Nanobody recognition of the quinol monooxygenase YgiN

The target is the quinol monooxygenase YgiN from Roseateles, with this sequence: MSEPAEVELYVYYKLAGAQRQAALAAFAAACQGLSEPRPRLLLRQDEDPATALETWMEIHTGPRAEQTEAALATALAPFVQGGQRHIERFVPLSPLTSA

The binder is a nanobody, which starts as: QVQLQESGGGLVQAGGSLRLSCTTSGFTEDYYLESWFRQAPGEEREFVGAIDWEDGTEDYADSVKGRFTISRDNAKNTFYLQMNSLKTEDTAVYYCARLDIYRNGDFDLVWGQGTQVTVSS

Predicted starting complex, target first:
Amino acid sequence: MSEPAEVELYVYYKLAGAQRQAALAAFAAACQGLSEPRPRLLLRQDEDPATALETWMEIHTGPRAEQTEAALATALAPFVQGGQRHIERFVPLSPLTSA
Amino acid sequence: QVQLQESGGGLVQAGGSLRLSCTTSGFTEDYYLESWFRQAPGEEREFVGAIDWEDGTEDYADSVKGRFTISRDNAKNTFYLQMNSLKTEDTAVYYCARLDIYRNGDFDLVWGQGTQVTVSS
Repeated sequence: MSEPAEVELYVYYKLAGAQRQAALAAFAAACQGLSEPRPRLLLRQDEDPATALETWMEIHTGPRAEQTEAALATALAPFVQGGQRHIERFVPLSPLTSA
Repeated sequence: QVQLQESGGGLVQAGGSLRLSCTTSGFTEDYYLESWFRQAPGEEREFVGAIDWEDGTEDYADSVKGRFTISRDNAKNTFYLQMNSLKTEDTAVYYCARLDIYRNGDFDLVWGQGTQVTVSS
């Protein structure tokens, strides 16, 4: 019997650079009550500085990825531009085929 | 091993000033955010302000802009919150915090134990 592939969530959104520090604090505070593994938080490096926006990427893995993502969606909602939080789901690429 | 310790809280009359200190120890990361939060009774912990680890850029909640200032003394491993023109709604337990950001995108957030600030009318 095969197990379902473990889904990874790649979540991205934009926020005002002026709010970066408040948003980081909200992100980390929301993560304090969560079990491991915690998400990774990354900053897009090739952002157009004229927009005064930042693009963040959260990478959620492990069996509680969906619950952790939901908690962060709530905590970061005040900061996300236009309410546009994009979620893309990936599974490990496997060359194997079921017989 | 890593620790944050607040000091400088107390009772002050409205319109007065108070300076909080946060001494840090045991931290080794080069990329971090030092910040202040506060929590009034029955409310959630609220962001007050922060100072960026690279260039010292400051950010403040709208409710304290123009009245509160964060500063840093790296030689003493200490950062400060100068609170001027205090109002009764500034009454809260004030917490310092440090967010360490690791190269792989992981992070850690450490809180101090808090110091009470009470502003009387």

The site is one face of a target helix, including Q21, L24, A25 and A28, together with nearby loops and a strand bearing R40 and L41. The binder's CDR1, CDR2 and framework meet the early turns of the helix, while CDR3 runs along it and reaches the strand. Residues are numbered sequentially along each chain, not by an antibody scheme. All structures and binding outcomes described here come from computational prediction rather than measurement.

1. With D59->T + F107->W, the binder likely ranks above the starting design. The tryptophan keeps the phenylalanine's packing against target F27 and C31, adds packing against R38, and hydrogen-bonds to R38 through its own backbone. It also bonds to the backbone of target P39, plausibly through the indole NH that phenylalanine lacks. Position 59 loses its backbone hydrogen bond to target Q21, while binder D52 engages Q21 and binder I101 reaches target L24. Neither mutation is tested alone, and both enter the working design.

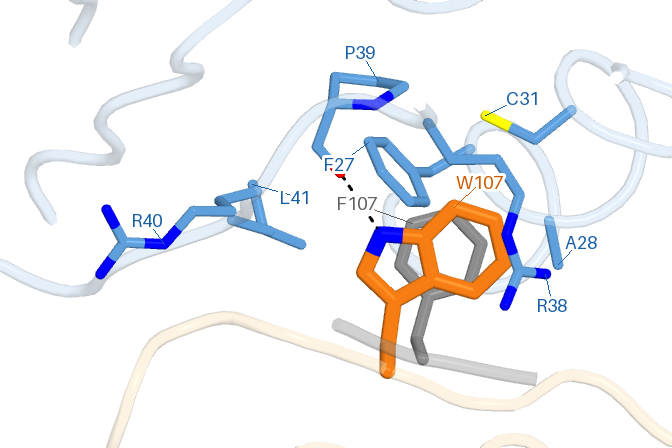
F107->W beside target F27, C31, R38 and P39, with the old side chain gray, the new one orange and target residues blue. Here and below, any dashes link polar atoms that lie close in one sampled model; the description keeps to bonds found in a majority of the models.

2. T57->A is predicted to render the binder neither more nor less potent. The CDR2 threonine rests against target Q21, whereas the shorter alanine only grazes it, so this packing seems to contribute little. The working design keeps T57.

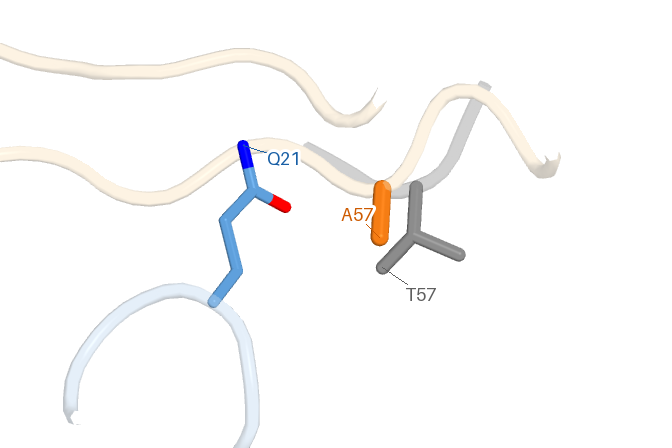
T57->A beside target Q21.

3. This step tries L33->I + T59->V + L109->I, and modelled binding drops. Beforehand, binder L33 lies against target Q21 and L24, T59 skims Q21 and A22, and L109 covers A28. The variant has no reliable placement on the target, so its contacts cannot show which mutation is responsible. None is kept.

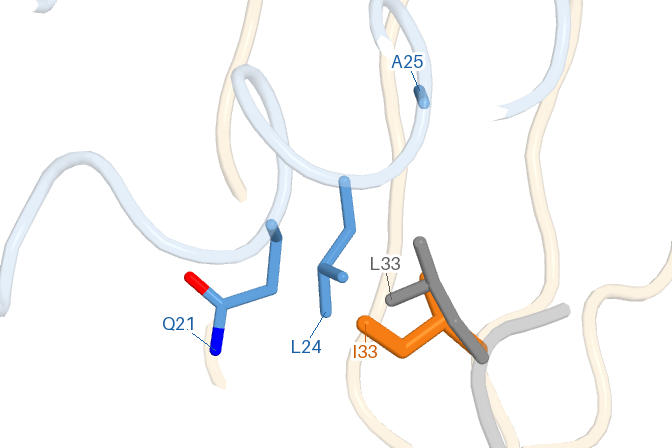
L33->I beside target Q21, L24 and A25.

4. With L99->I in place, predicted binding rises. Leucine at this CDR3 position touches only target L24, but isoleucine spans L24, A25 and A28. Branching closer to the backbone probably suits the shallow surface formed by these alanines. Elsewhere, binder Y31 trades packing against target L24 for a hydrogen bond to R20, and binder W107 reaches target A28. I99 joins the working design.

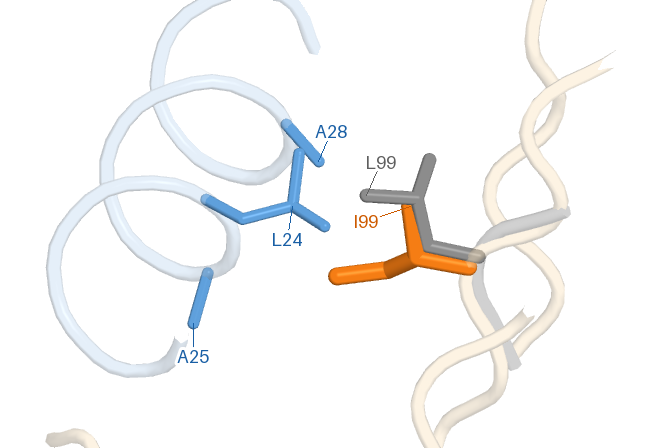
L99->I beside target L24, A25 and A28.

5. With I99->A, the binder likely ranks far below the working design. No dependable bound arrangement emerges. A methyl group presumably cannot fill the space that isoleucine occupies over target L24, A25 and A28, and I99 stays.

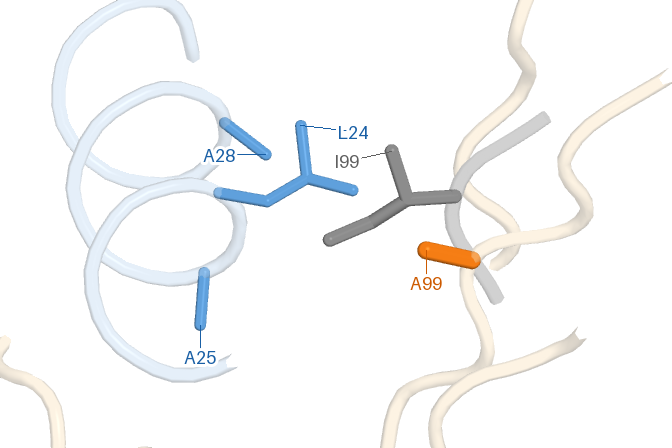
I99->A beside target L24, A25 and A28.

6. L33->V + T57->A + T59->N is predicted to render the binder more potent. Where T59 made only glancing contact, the CDR2 asparagine hydrogen-bonds to the backbone of target A18, Q21 and A22 and lies against Q19 and A22. An amide both donates and accepts hydrogen bonds, which suits the exposed backbone where a loop turns into a helix. Binder V33 retains contact with target Q21 and L24, A57 draws back from Q21, and binder A50 now meets it. The asparagine offers the likeliest explanation, although this step does not isolate it. All three are carried forward.

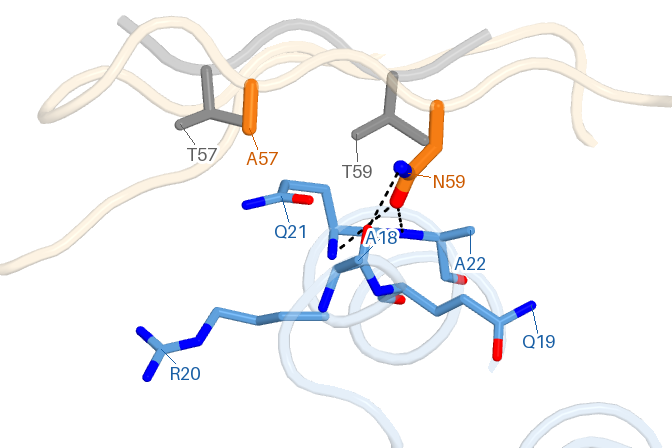
T59->N + T57->A beside target A18, Q19, Q21 and A22.

7. This step tries A57->D, and modelled binding drops. Both residues merely brush target Q21, so the contacts do not explain the loss. An added negative charge near binder D52 may be unfavorable. A57 stays.

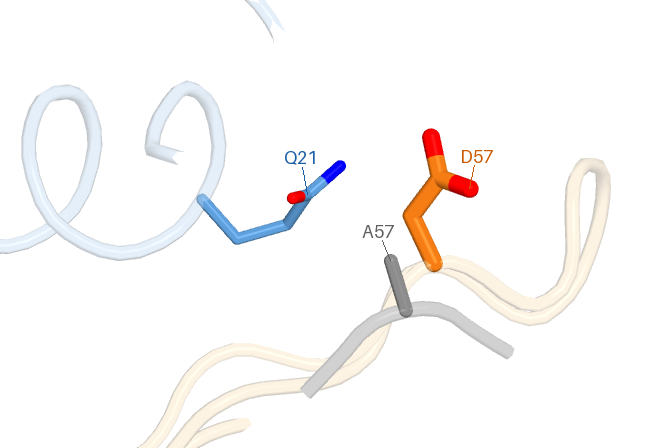
A57->D beside target Q21.

8. With Y31->S + N59->D + I101->L in place, predicted binding falls. In CDR1, serine gives up the tyrosine's hydrogen bond and packing with target R20. Aspartate 59 bonds only to the backbone of target A22, and binder D52 loses its hydrogen bond to target Q21. Binder L101 covers target L24 as isoleucine did. The lost polar contacts are plausible causes, though their shares cannot be separated, and the set is discarded.

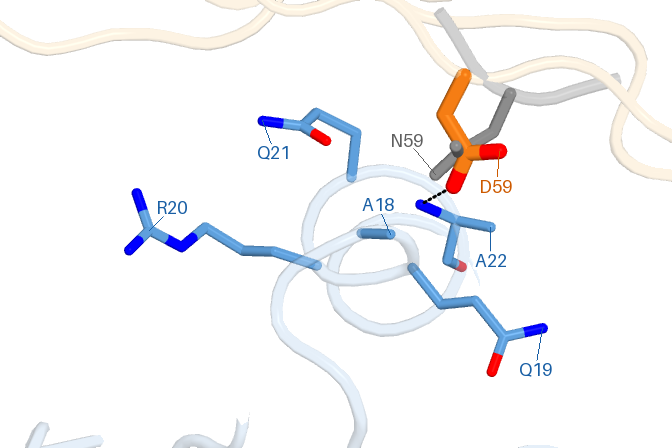
N59->D beside target A18, Q21 and A22.

9. With Y31->W + I101->L + N104->I, the binder likely ranks far below the working design. The tryptophan loses target R20 and finds no lasting partner. In CDR3, L101 still meets target L24, and I104 preserves the hydrogen bond from its backbone to target R40. The loss at R20 is the visible change, but it may not account for so large a fall. None is kept.

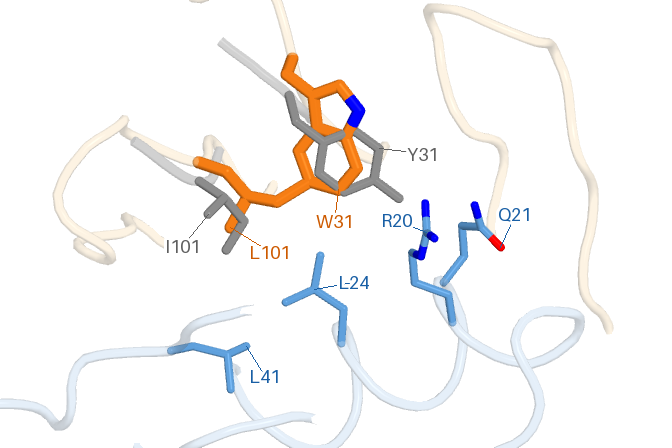
Y31->W + I101->L beside target R20, Q21, L24 and L41.

10. V33->E + W107->L + L109->Y is predicted to render the binder far less potent. The variant cannot be placed with confidence, so only the old contacts offer clues. Glutamate would bring charge near hydrophobic target L24, leucine lacks the indole that spans target F27, A28, C31 and R38, and tyrosine may crowd A28. Any of these could contribute, and all are dropped.

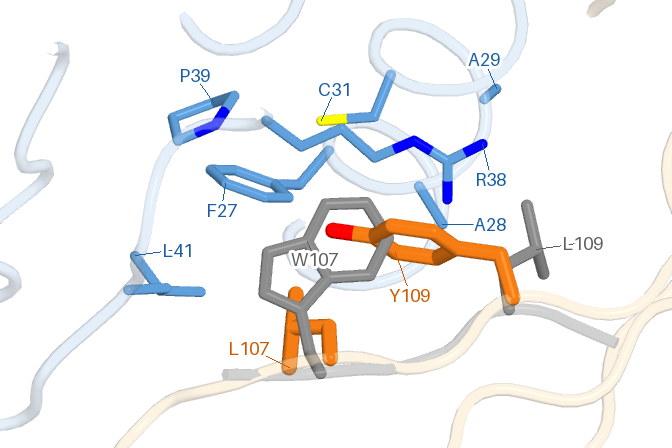
W107->L + L109->Y beside target F27, A28, C31 and R38.

11. This step tries N59->V, and modelled binding drops steeply. Valine rests against target Q21, but its side chain cannot replace the hydrogen bonds to the backbone of A18, Q21 and A22. This single mutation suggests that nonpolar packing is a poor substitute for the amide's bonds. N59 stays.

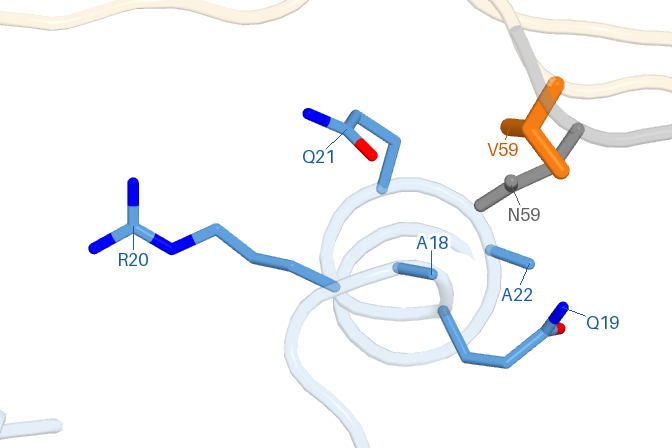
N59->V beside target A18, Q21 and A22.

12. With G105->R in place, predicted binding falls sharply. The CDR3 glycine forms a backbone-to-backbone hydrogen bond with target L41, whereas the arginine variant yields no trustworthy complex. Such a close approach to the strand may require glycine's small size or its conformational freedom. G105 is retained.

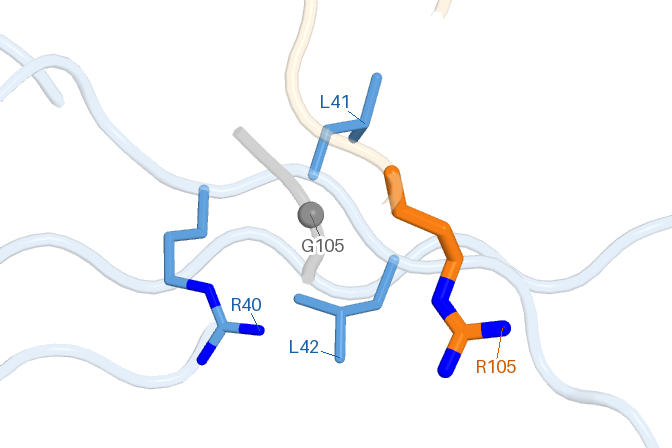
G105->R beside target R40, L41 and L42.

13. With W53->G, the binder likely ranks above the working design. Neither residue at this CDR2 position makes persistent contact with the target, so the contacts leave the gain unexplained. Removing the bulky ring might help the loop position its neighbor D52. G53 is carried forward.

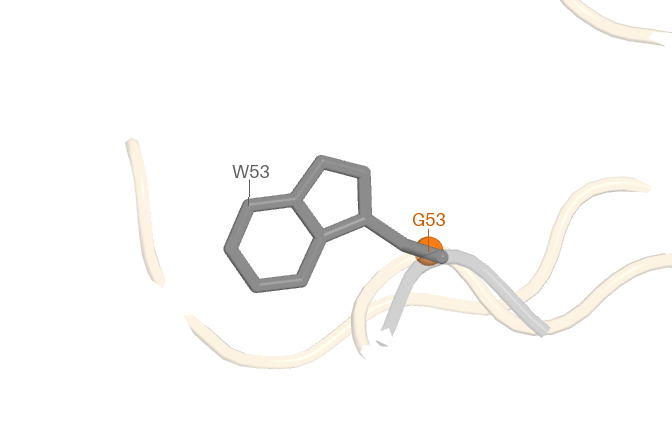
W53->G, with no target residue near enough to be drawn.

14. N59->D is predicted to render the binder less potent. Aspartate keeps the packing against target A22 and the hydrogen bond to its backbone, but loses A18, Q19 and Q21. The two side chains are nearly identical in shape, so the loss probably reflects the missing amide donor or the added charge. The working design keeps N59.

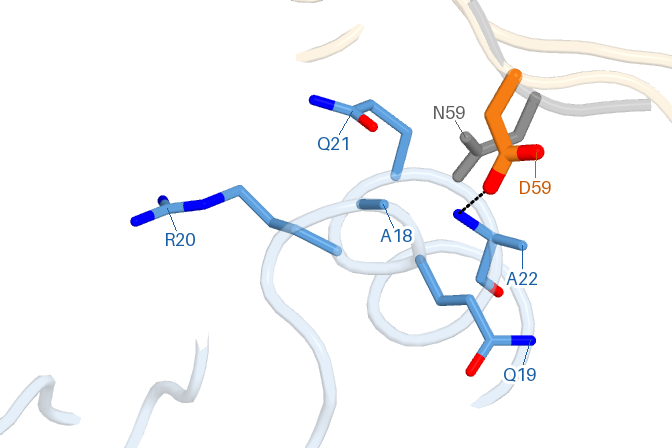
N59->D beside target A18, Q19, Q21 and A22.

15. This step tries I99->L, and modelled binding drops steeply. Leucine still reaches target L24 and A28 but misses A25, and binder V33 loses its packing against L24. This reversal of step 4 supports the inference that shape matters here, since the two isomers are equal in size and similarly hydrophobic. I99 stays.

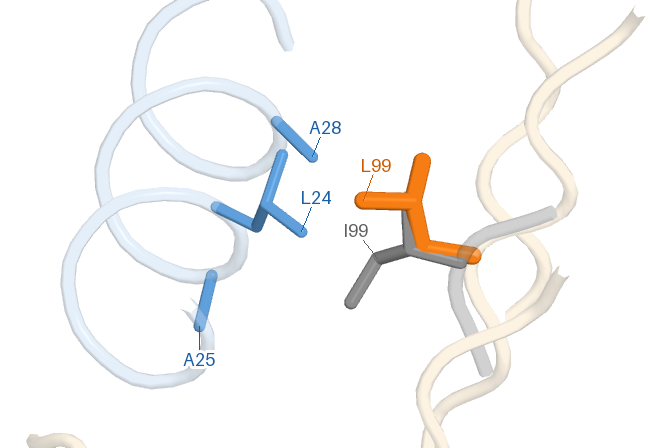
I99->L beside target L24, A25 and A28.

16. With N59->R + N104->S in place, predicted binding falls sharply. Arginine contacts only target A18 and may be too long for the niche that asparagine fills. Serine maintains the hydrogen bond from its backbone to target R40. Binder Y31 also loses its hydrogen bond to target R20, and binder W107 leaves target A28. The contacts point toward position 59 without excluding an effect at 104, and neither mutation is kept.

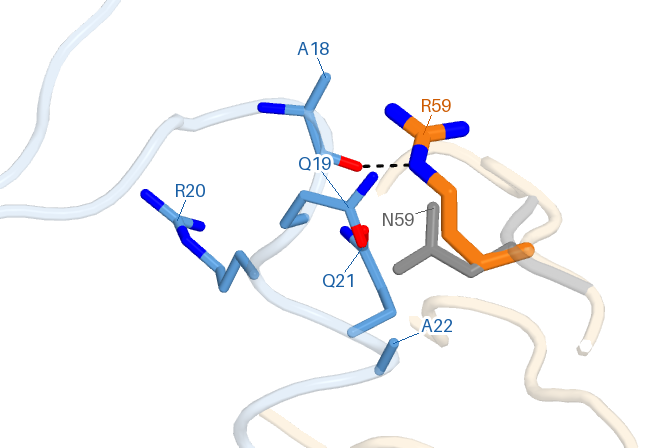
N59->R beside target A18, Q19, Q21 and A22.

17. With L109->M, the binder likely ranks alongside the working design. Methionine at this CDR3 position keeps the contact with target A28 and extends to A29. The added reach brings no evident benefit, perhaps because a more flexible side chain costs more to immobilize. L109 remains.

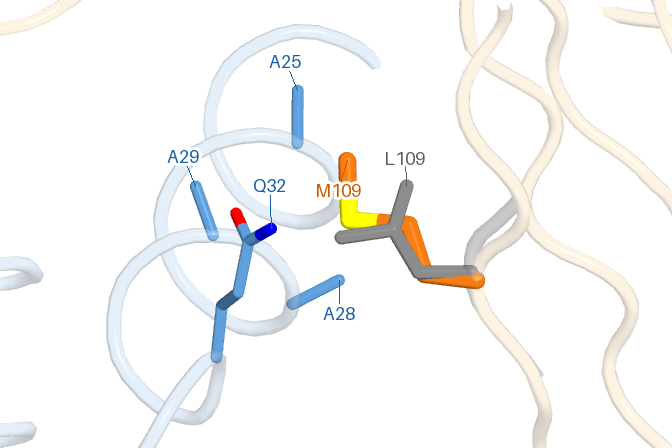
L109->M beside target A28 and A29.

18. D52->L is predicted to render the binder far less potent. Leucine still lies against target Q21, but the hydrogen bond made by the CDR2 aspartate is gone. Covering the glutamine's amide without offering it this polar partner is probably costly. D52 stays.

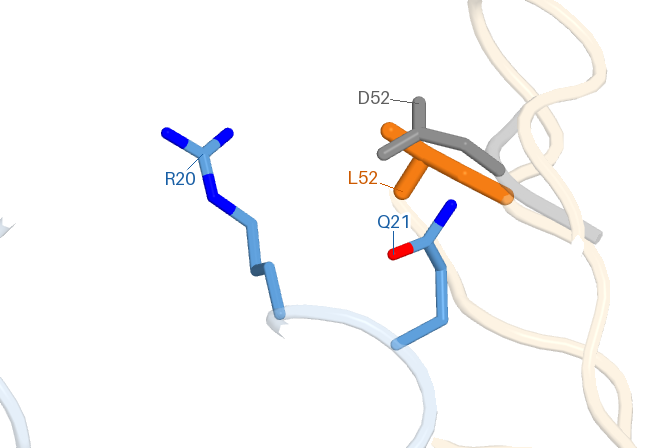
D52->L beside target R20 and Q21.

The best design overall is the one reached at step 13, which is predicted to bind far better than the start. It carries L33->V + W53->G + T57->A + D59->N + L99->I + F107->W, giving this sequence: QVQLQESGGGLVQAGGSLRLSCTTSGFTEDYYVESWFRQAPGEEREFVGAIDGEDGAENYADSVKGRFTISRDNAKNTFYLQMNSLKTEDTAVYYCARIDIYRNGDWDLVWGQGTQVTVSS

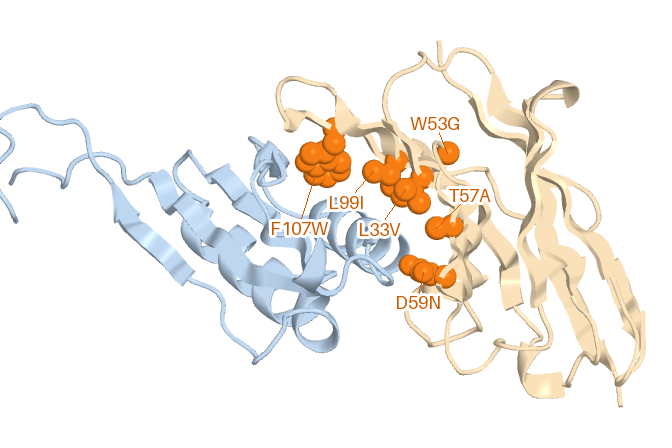
The final complex, with the target pale blue, the binder pale orange and the side chains that differ from the start shown as orange spheres.

The predictions favor a binder that is polar at the start of the target helix and closely fitted with hydrophobic side chains along its face. At the polar end, they favor asparagine at binder position 59 for the backbone of target A18, Q21 and A22, and aspartate at 52 for Q21. Tyrosine at 31 appears useful against target R20, though it is changed only alongside other mutations. Along the face, isoleucine at 99 fits target L24, A25 and A28, flanked by binder V33, I101 and the framework residues F37 and F47. Leucine and methionine serve about equally at 109.

Toward the strand, the favored design has tryptophan at 107, linking the helix to target R38 and P39, and glycine at 105, pairing with target L41. Its modelled complex also includes a salt bridge from binder D108 to target R38 and a hydrogen bond from binder W111 to target Q32. Away from the contacts, glycine is preferred to tryptophan at 53. The predictions disfavor valine or aspartate at 59, leucine at 52, aspartate at 57, arginine at 105, and either alanine or the seemingly conservative leucine at 99.